# A nanobody against a bacterial DUF4019 domain-containing protein

Target sequence: MNEHDGQVDEARAAAEAWLAWVDRGDAHEAWRRASELFRRMVSEEKWRESLERAQLPVGRAVSRTFRSGTYTTELPGAPDGEYVVLEYATTFERKRNGVETVTMQREADGEWRLSGYYIR

Starting nanobody, numbered sequentially along the chain: QVQLQESGGGLVQAGGSLRLSCAASGSIAPFLATGWYRQAPGKEREFVAAIDRDGSTYYADSVKGRFTISRDNAKNTVYLQMNSLKPEDTAVYYCAVALHADSEPDYWGQGTQVTVSS

Here is the predicted structure of the unmutated complex.
């Protein structure tokens, strides 16, 4: 059992709940449920535009497989805190070997919330 | 939302060097990449260099070997070291951040002028 497996499991559960909003095409709820940090730095309008551009070439997620979760207290460019960087192998409609990276941040209320999302 | 402030531009002779800085307000944690773009008069804005959250760097062919992008996480600042400058490098240089790789930047700075005289 790795140190921090509990935090990684909690962050993973929150990330997958969050990803369900993205999978449904609900950019509004995905943004609203993100961390305060994310919402302060990225407007909802910019989030919608950016997500649409990232999704257009690849389409919707068809399946995803969890690959790794890395707990860290030092995330580049971020305030000190607790973070989990999660990686998924994701098949998209137009890309079979896609990668989703989901960064979760533990907020003051103890909940894990989205602070980064990348499709590669 | 994030705000970006460039500095370090100016007039320099061909063969000279300049270092541009891009300071971000708040945190760049949500963004996958920070980069530099440039626009010469009458031309389209073009990619120059970028650095990802993981520290990987990318360069346009026209600047490889001459320009180096770097990041100081403690200062929330990204730098562009420009060496062996040519008159063709004359442009307004913009800092920008992107949420996703390979997409258009989401936020832009105001730009800083670089002028390379022969």
């Amino acid at each position: 059992m790795n140190e921090h497996d509990g935090q990684v499991d909690e962050a993973r559960a929150a990330a997958e709940a969050w990803l369900a909003w993205v999978d449904r095409g609900d950019a509004h709820e995905a943004w609203r449920r993100a961390s305060e940090l994310f919402r302060r730095m990225v407007s909802e309008e910019k989030w919608r535009e950016s997500l649409e551009r990232a999704q257009l070439p690849v389409g919707r997620a068809v399946s995803r497989t969890f690959r790794s979760g890395t707990y860290t207290t030092e995330l580049p460019g971020a305030p000190d805190g607790e973070y989990v960087v999660l990686e998924y192998a994701t098949t998209f409609e137009r890309k079979r070997n896609g990668v989703e990276t989901v960064t979760m941040q533990r907020e003051a209320d103890g909940e894990w919330r989205l602070s980064g999302y990348y499709i590669r | 939302q994030v705000q970006l402030q460039e500095s370090g531009g100016g007039l320099v002779q061909a063969g000279g060097s300049l270092r541009l800085s891009c300071a971000a307000s708040g945190s760049i944690a949500p963004f996958l990449a920070t980069g530099w773009y440039r626009q010469a008069p009458g031309k389209e804005r073009e990619f120059v260099a970028a650095i990802d959250r993981d520290g990987s760097t990318y360069y346009a062919d026209s600047v490889k070997g001459r320009f180096t992008i770097s990041r100081d996480n403690a200062k929330n600042t990204v730098y562009l070291q420009m060496n062996s400058l040519k008159p063709e490098d004359t442009a307004v240089y913009y800092c920008a951040v992107a949420l996703h790789a390979d997409s258009e930047p989401d936020y832009w700075g105001q730009g800083t002028q670089v002028t390379v005289s022969s």

All structures and binding effects described here come from computation, not measurement.

## The CDR loops at the interface

The first mutant changes the binder's serine 27 to aspartate, aspartate 54 to proline and aspartate 106 to alanine. Ser27 hydrogen-bonds to the backbone of target Gly77, and Asp54 grazes target Arg120. Asp106 hydrogen-bonds to target Lys46 and Ser50 and forms a salt bridge with target Arg53.

After these mutations, predicted affinity is far lower than for the starting design, which remains the incumbent, the best so far. No reliable pose emerges. Losing Asp106's polar network is one plausible cause.

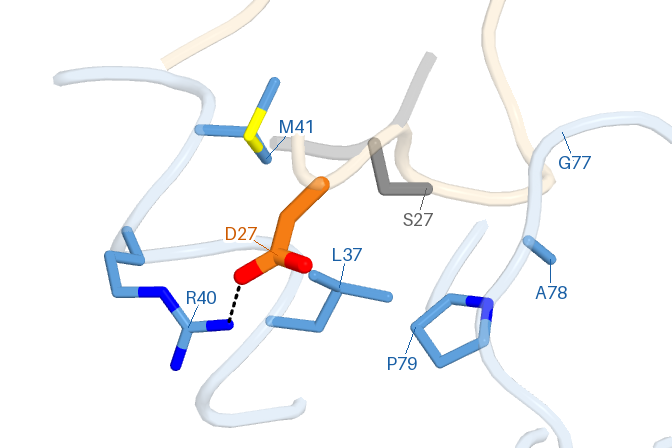
Serine 27 to aspartate near target Gly77 and Ala78, with the old side chain gray, the new one orange and target residues blue. Throughout, dashed lines are the polar contacts of just the one model drawn; only those that persist from model to model count as bonds in the text.

Next come proline 30 to leucine and arginine 53 to asparagine. The binder's Pro30 rests on target Phe38, Met41 and Val42, while its Arg53 packs against and hydrogen-bonds to target Tyr118.

Given this pair, modelled binding drops sharply. Asn53 preserves the Tyr118 interactions, and Leu30 touches target Met41 and Ser115. However, binder Ile28 loses its backbone bond to target Gly77, suggesting that CDR1 settles less well here.

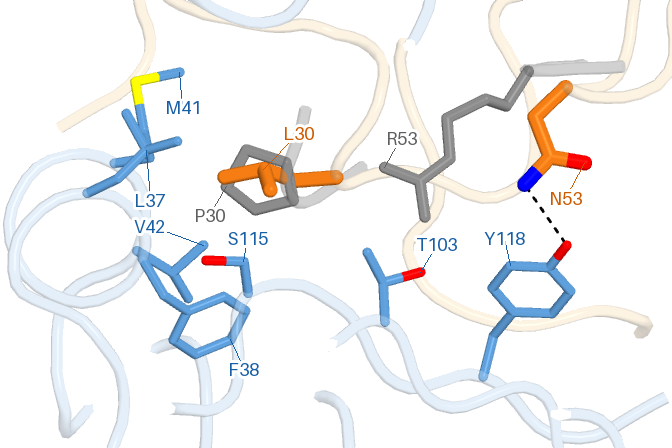
Proline 30 to leucine and arginine 53 to asparagine, with target Met41, Ser115 and Tyr118.

Another mutant combines arginine 53 to tyrosine, at the Tyr118 contact, with glutamate 104 to glutamine and tyrosine 107 to lysine. Glu104's backbone bonds to target Arg53, while Tyr107 lies against target Lys46 and bonds to the backbone of target Ser43.

The predicted effect is severe impairment, with no dependable pose. A lysine beside target Lys46 could be repelled, though the mutations cannot be judged separately.

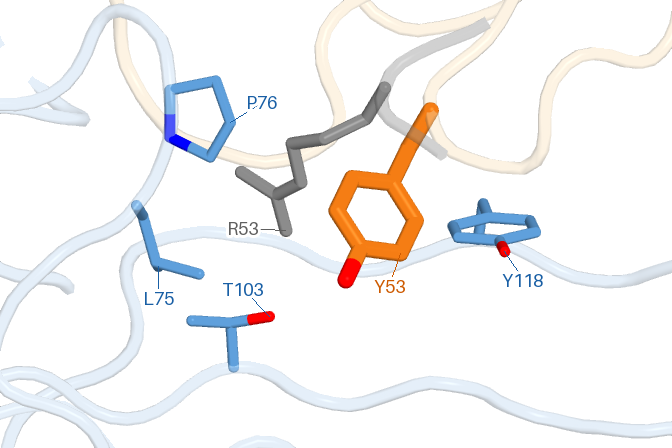
Arginine 53 to tyrosine, with target Thr103 and Tyr118.

Serine 27 to asparagine arrives with leucine 32 to valine and glutamate 104 to aspartate. The original residues touch target Gly77, Tyr118 and Arg53, respectively.

Of the two, incumbent and mutant, the better predicted binder is the incumbent. Val32 and Asp104 keep their partners, but Asn27 trades a hydrogen bond for packing around target Leu37 and Gly77 to Pro79. The binder's Arg53 also leaves Tyr118, and these losses may outweigh the added packing.

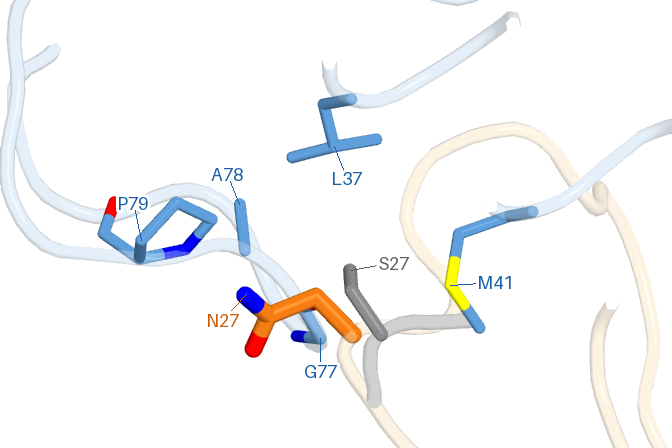
Serine 27 to asparagine, with target Leu37, Gly77, Ala78 and Pro79.

## The target's helices and strands

Now the binder takes leucine 32 to phenylalanine and histidine 100 to leucine. Leu32 sits on target Tyr118, and His100 on target Ser50, Ala54 and Tyr117.

Here's the takeaway: predicted binding improves, and this mutant becomes the incumbent. The pose shifts, bringing Phe32 onto target Met41 and Val42. Leu100 keeps histidine's partners and adds target Trp47 and Leu51. That largely nonpolar patch probably suits leucine better than a polar ring, although either mutation could drive the gain.

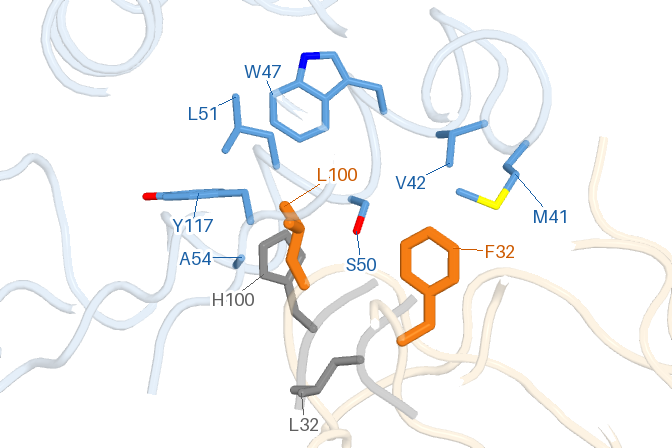
Histidine 100 to leucine and leucine 32 to phenylalanine, with target Met41, Val42, Trp47 and Leu51.

Proline 30 to leucine and arginine 53 to asparagine return, joined by alanine 98 to asparagine. In this incumbent, Pro30 touches target Leu75 and Gly77, the binder's Arg53 packs on target Tyr118, and Ala98 has no stable target contact.

After these mutations, predicted affinity is higher, and all three carry forward. Leu30 reaches target Thr103, Ser115 and Gly116, whose small residues plausibly leave room for it. Asn53 adds a hydrogen bond to Tyr118, and Phe32 moves onto target Tyr118 and Arg120. The same pair fared badly earlier, so its value seems to depend on Phe32, Leu100 or Asn98, although Asn98 makes no lasting target contact.

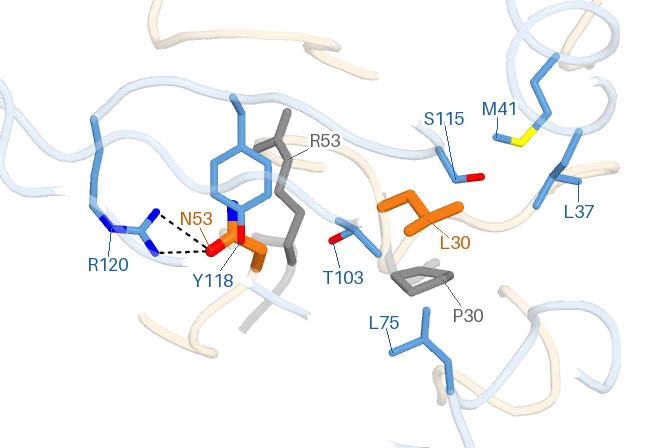
Proline 30 to leucine and arginine 53 to asparagine, with target Thr103, Ser115, Tyr118 and Arg120.

## CDR1 and the strand surface

Serine 27 to asparagine is now paired with leucine 30 to methionine. Ser27 bonds to target Gly77 and touches Ala78, while Leu30 covers target Thr103, Ser115 and Gly116.

Given these mutations, computed binding drops steeply. Asn27 again packs without the hydrogen bond, and Met30 only brushes target Ser115 and Tyr118. Binder Asn76 also releases Gly77, so CDR1 and the nearby framework both appear looser.

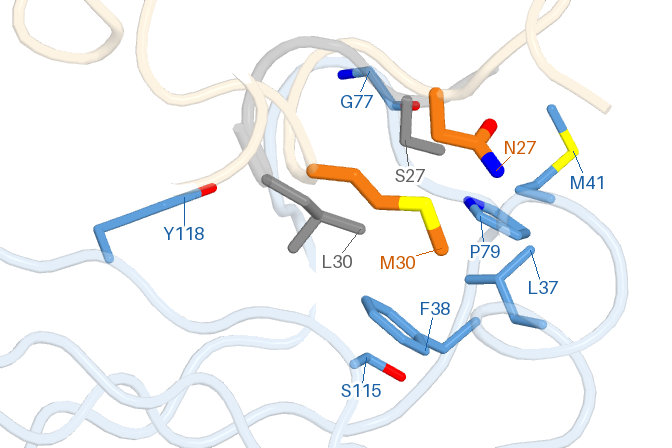
Leucine 30 to methionine and serine 27 to asparagine, with target Gly77, Ser115 and Tyr118.

The next mutant carries leucine 30 to arginine and phenylalanine 32 to leucine. Both old residues lie on the target's strands, Leu30 around Ser115 and Phe32 across Tyr118, Ile119 and Arg120.

The forecast is a large impairment. Arg30 turns to target Leu75, and Leu32 retains only Tyr118. Binder Gln1 and Val2 lose their backbone bonds to target Arg40 and Met41, suggesting that the disturbance spreads beyond CDR1.

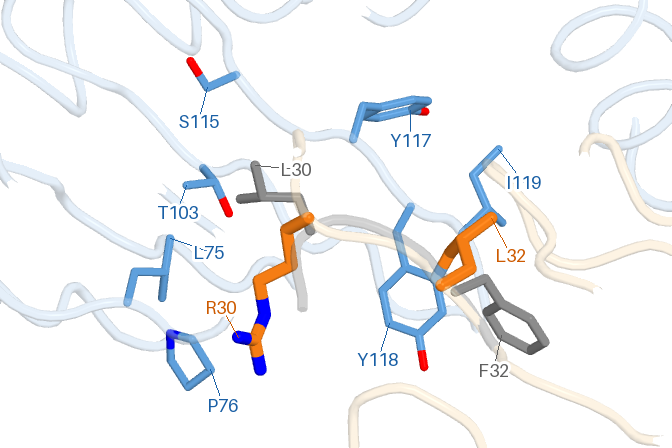
Leucine 30 to arginine and phenylalanine 32 to leucine, with target Leu75, Ser115 and Tyr118.

Leucine 30 to arginine and phenylalanine 32 to leucine are tried again with asparagine 53 to arginine, which replaces a hydrogen-bonding partner of target Tyr118.

Between incumbent and mutant, the predictions favor the incumbent by far. Arg30 now packs around target Leu37, Met41 and Ala78 and bonds to the Ser115 backbone, while the binder's Arg53 bonds to target Thr103. These bonds apparently cannot replace the nonpolar packing of Leu30 and Phe32.

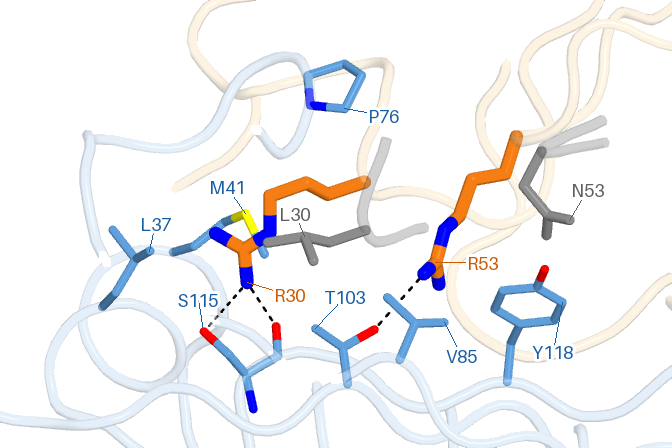
Leucine 30 to arginine and asparagine 53 to arginine, with target Met41, Thr103, Ser115 and Tyr118.

Leucine 30 to glycine removes the side chain lying on target Thr103, Ser115 and Gly116, and comes with asparagine 53 to arginine at target Tyr118.

The takeaway is that modelled binding deteriorates greatly. Gly30 makes no steady contact, and the binder's Arg53 meets Tyr118 without a hydrogen bond. A vacated patch and a floppier loop could both contribute.

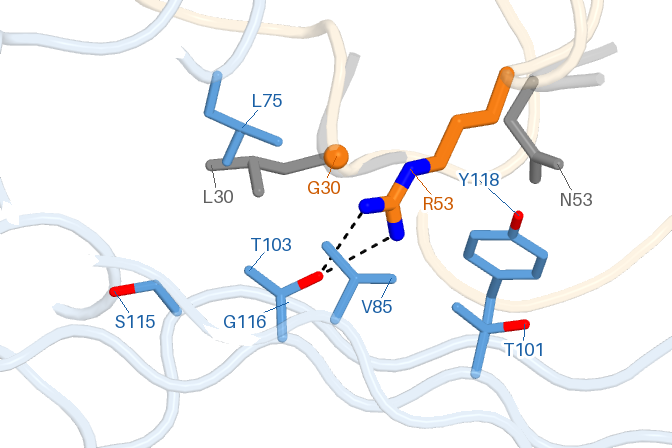
Leucine 30 to glycine and asparagine 53 to arginine, with target Thr103, Ser115, Gly116 and Tyr118.

## The contacts at target Met41 and Lys46

Leucine 30 to valine joins aspartate 54 to glutamate and tyrosine 107 to serine. Leu30 occupies its strand patch and Asp54 skims target Arg120. Tyr107 leans on target Lys46 and, in this incumbent, bonds to the backbone of target Met41.

After these mutations, expected affinity is much lower. Val30 lands on target Leu37, Phe38 and Met41, Glu54 approaches the like-charged target Glu87, and Ser107 has no steady partner. Lost packing and repulsion are both plausible costs.

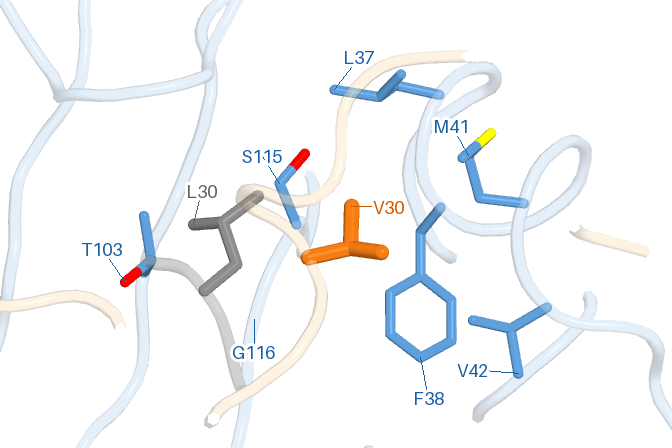
Leucine 30 to valine, with target Leu37, Phe38, Met41 and Ser115.

Glutamate 104 to glycine accompanies tyrosine 107 to glycine. Glu104 has only slight contact with target Arg53, whereas Tyr107 engages target Met41 and Lys46.

Given the two glycines, predicted binding drops a long way. Gly104 stays marginal and Gly107 loses both partners. The missing ring is the likelier cause, though glycines may also loosen CDR3.

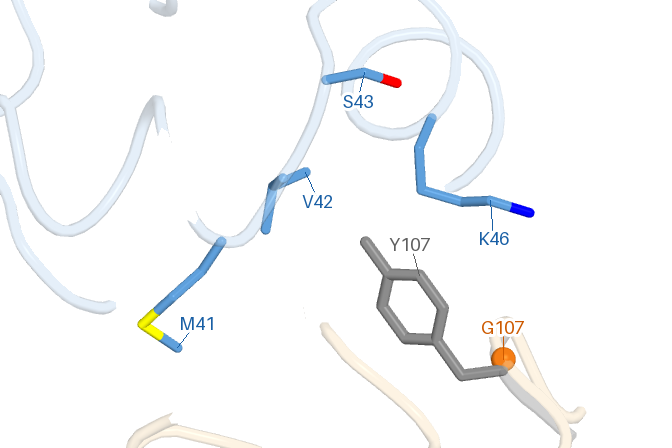
Tyrosine 107 to glycine, with target Met41 and Lys46.

Another mutant pairs alanine 29 to tyrosine with tyrosine 107 to leucine. Ala29 grazes target Pro76, and Tyr107 holds target Met41 and Lys46.

This pair is a probable wash in predicted binding, so the incumbent stays. Tyr29 packs on target Leu75 and Pro76, while Leu107 keeps Lys46 but loses the hydrogen bond. Bulk against lysine's hydrocarbon stem may suffice at 107, or Tyr29 may offset a loss.

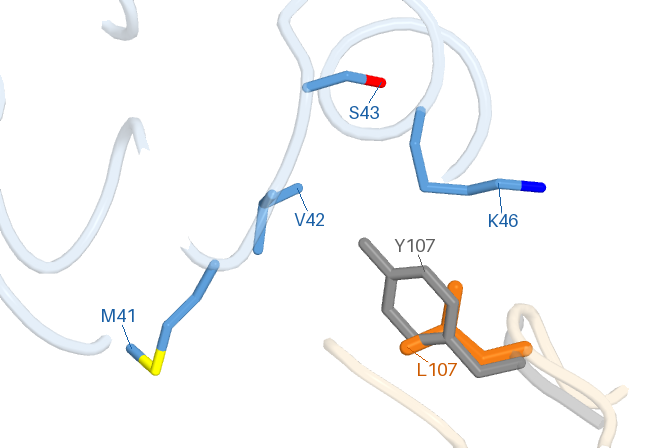
Tyrosine 107 to leucine, with target Met41 and Lys46.

## The packing faces of CDR1 and CDR3

Serine 27 to alanine comes with leucine 30 to phenylalanine. Ser27 holds the backbone of target Gly77, and Leu30 lies beside target Ser115.

Of the two designs, the incumbent is predicted to bind far better. Ala27 has no hydroxyl for the bond and only skims target Met41. Phe30 moves to target Leu75, perhaps because its ring fits the strand patch poorly.

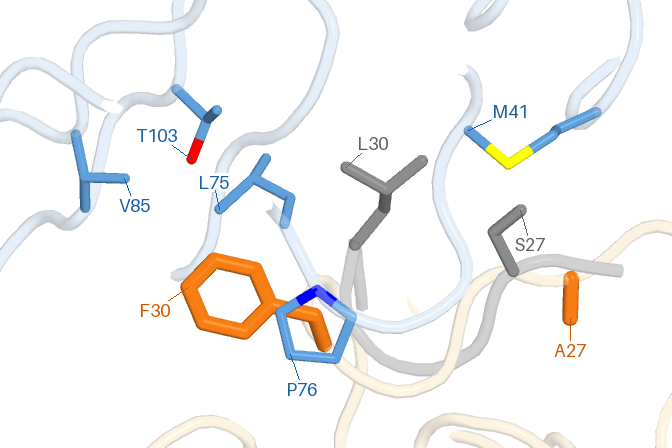
Leucine 30 to phenylalanine and serine 27 to alanine, with target Met41, Leu75 and Thr103, and the old binder overlaid on the new pose.

In CDR3, leucine 100 to histidine joins proline 105 to threonine and tyrosine 107 to aspartate. Leu100 fills the patch around target Trp47 and Leu51 and makes a backbone bond with target Ile119. Pro105 brushes target Arg53, and Tyr107 contacts target Met41 and Lys46.

Here, predicted binding deteriorates severely, and no trustworthy pose results. Making two packing residues more polar while removing a rigid proline may undo the loop's fit.

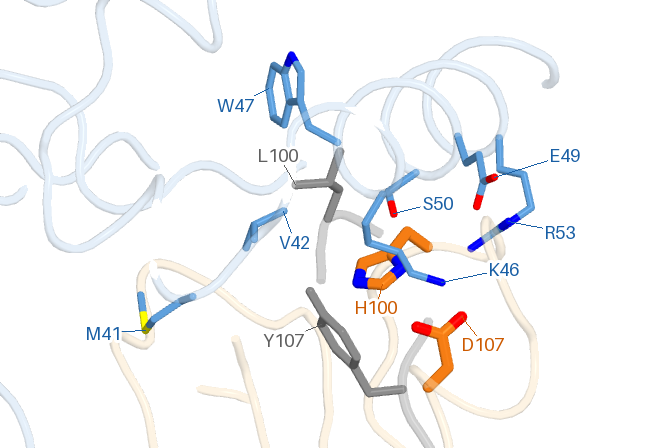
Leucine 100 to histidine and tyrosine 107 to aspartate, overlaid on the incumbent's pose, with target Met41, Lys46 and Trp47.

Phenylalanine 32 to tryptophan is combined with aspartate 54 to phenylalanine and leucine 100 to methionine. Phe32 spans target Tyr118 to Arg120, Asp54 grazes Arg120, and Leu100 occupies the Trp47 patch.

After these mutations, computed affinity is far lower. All three new residues pack on Tyr118, but Trp32 loses target Ile119, Met100 lacks the backbone bond to it, and binder Asn53 no longer packs on Tyr118. Crowding is a possible explanation.

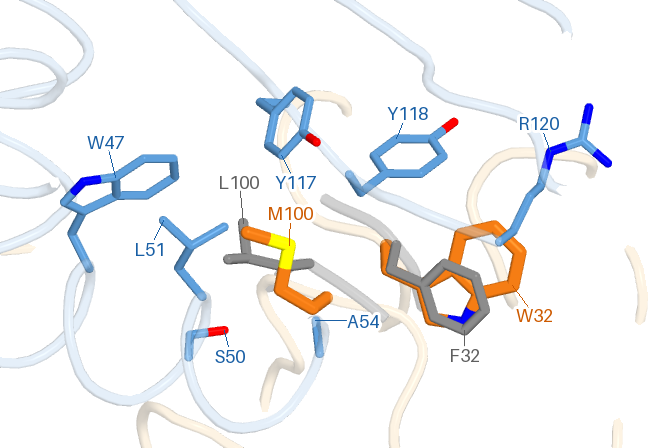
Leucine 100 to methionine and phenylalanine 32 to tryptophan, with target Trp47, Tyr118 and Arg120.

## What this target wants

The best design carries Leu30, Phe32, Asn53, Asn98 and Leu100. It is predicted to bind far better than the start, with a confidently modelled interface.

Final sequence: QVQLQESGGGLVQAGGSLRLSCAASGSIALFFATGWYRQAPGKEREFVAAIDNDGSTYYADSVKGRFTISRDNAKNTVYLQMNSLKPEDTAVYYCAVNLLADSEPDYWGQGTQVTVSS

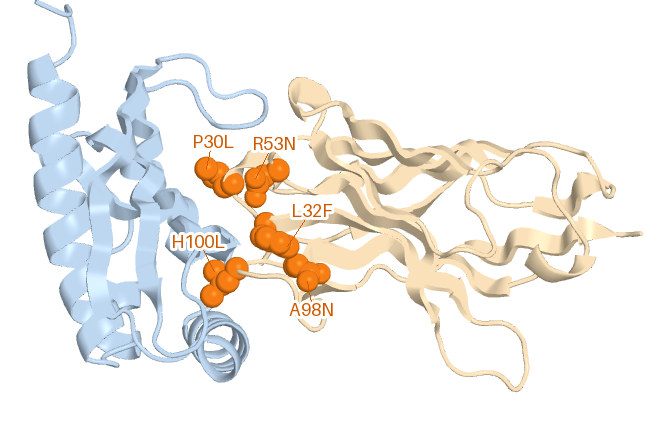
The final complex, with the target pale blue, the binder pale orange and side chains that differ from the start as orange spheres.

The predictions favor nonpolar side chains of well-matched size: Leu100 against target Trp47, Leu51 and Tyr117, Phe32 along target Tyr118 to Arg120, and, in that setting, Leu30 on target Thr103, Ser115 and Gly116. Around them, they favor Ser27 bonding to target Gly77, Asn53 bonding to target Tyr118, Asp106 pairing with target Arg53, and tyrosine, or possibly leucine, at 107 against target Lys46.

They disfavor mutants that replace Leu30, shrink or enlarge Phe32, lose the Ser27 hydrogen bond, or put a small or charged residue at 107. Every mutant carries several mutations, so these preferences are inferences from combinations.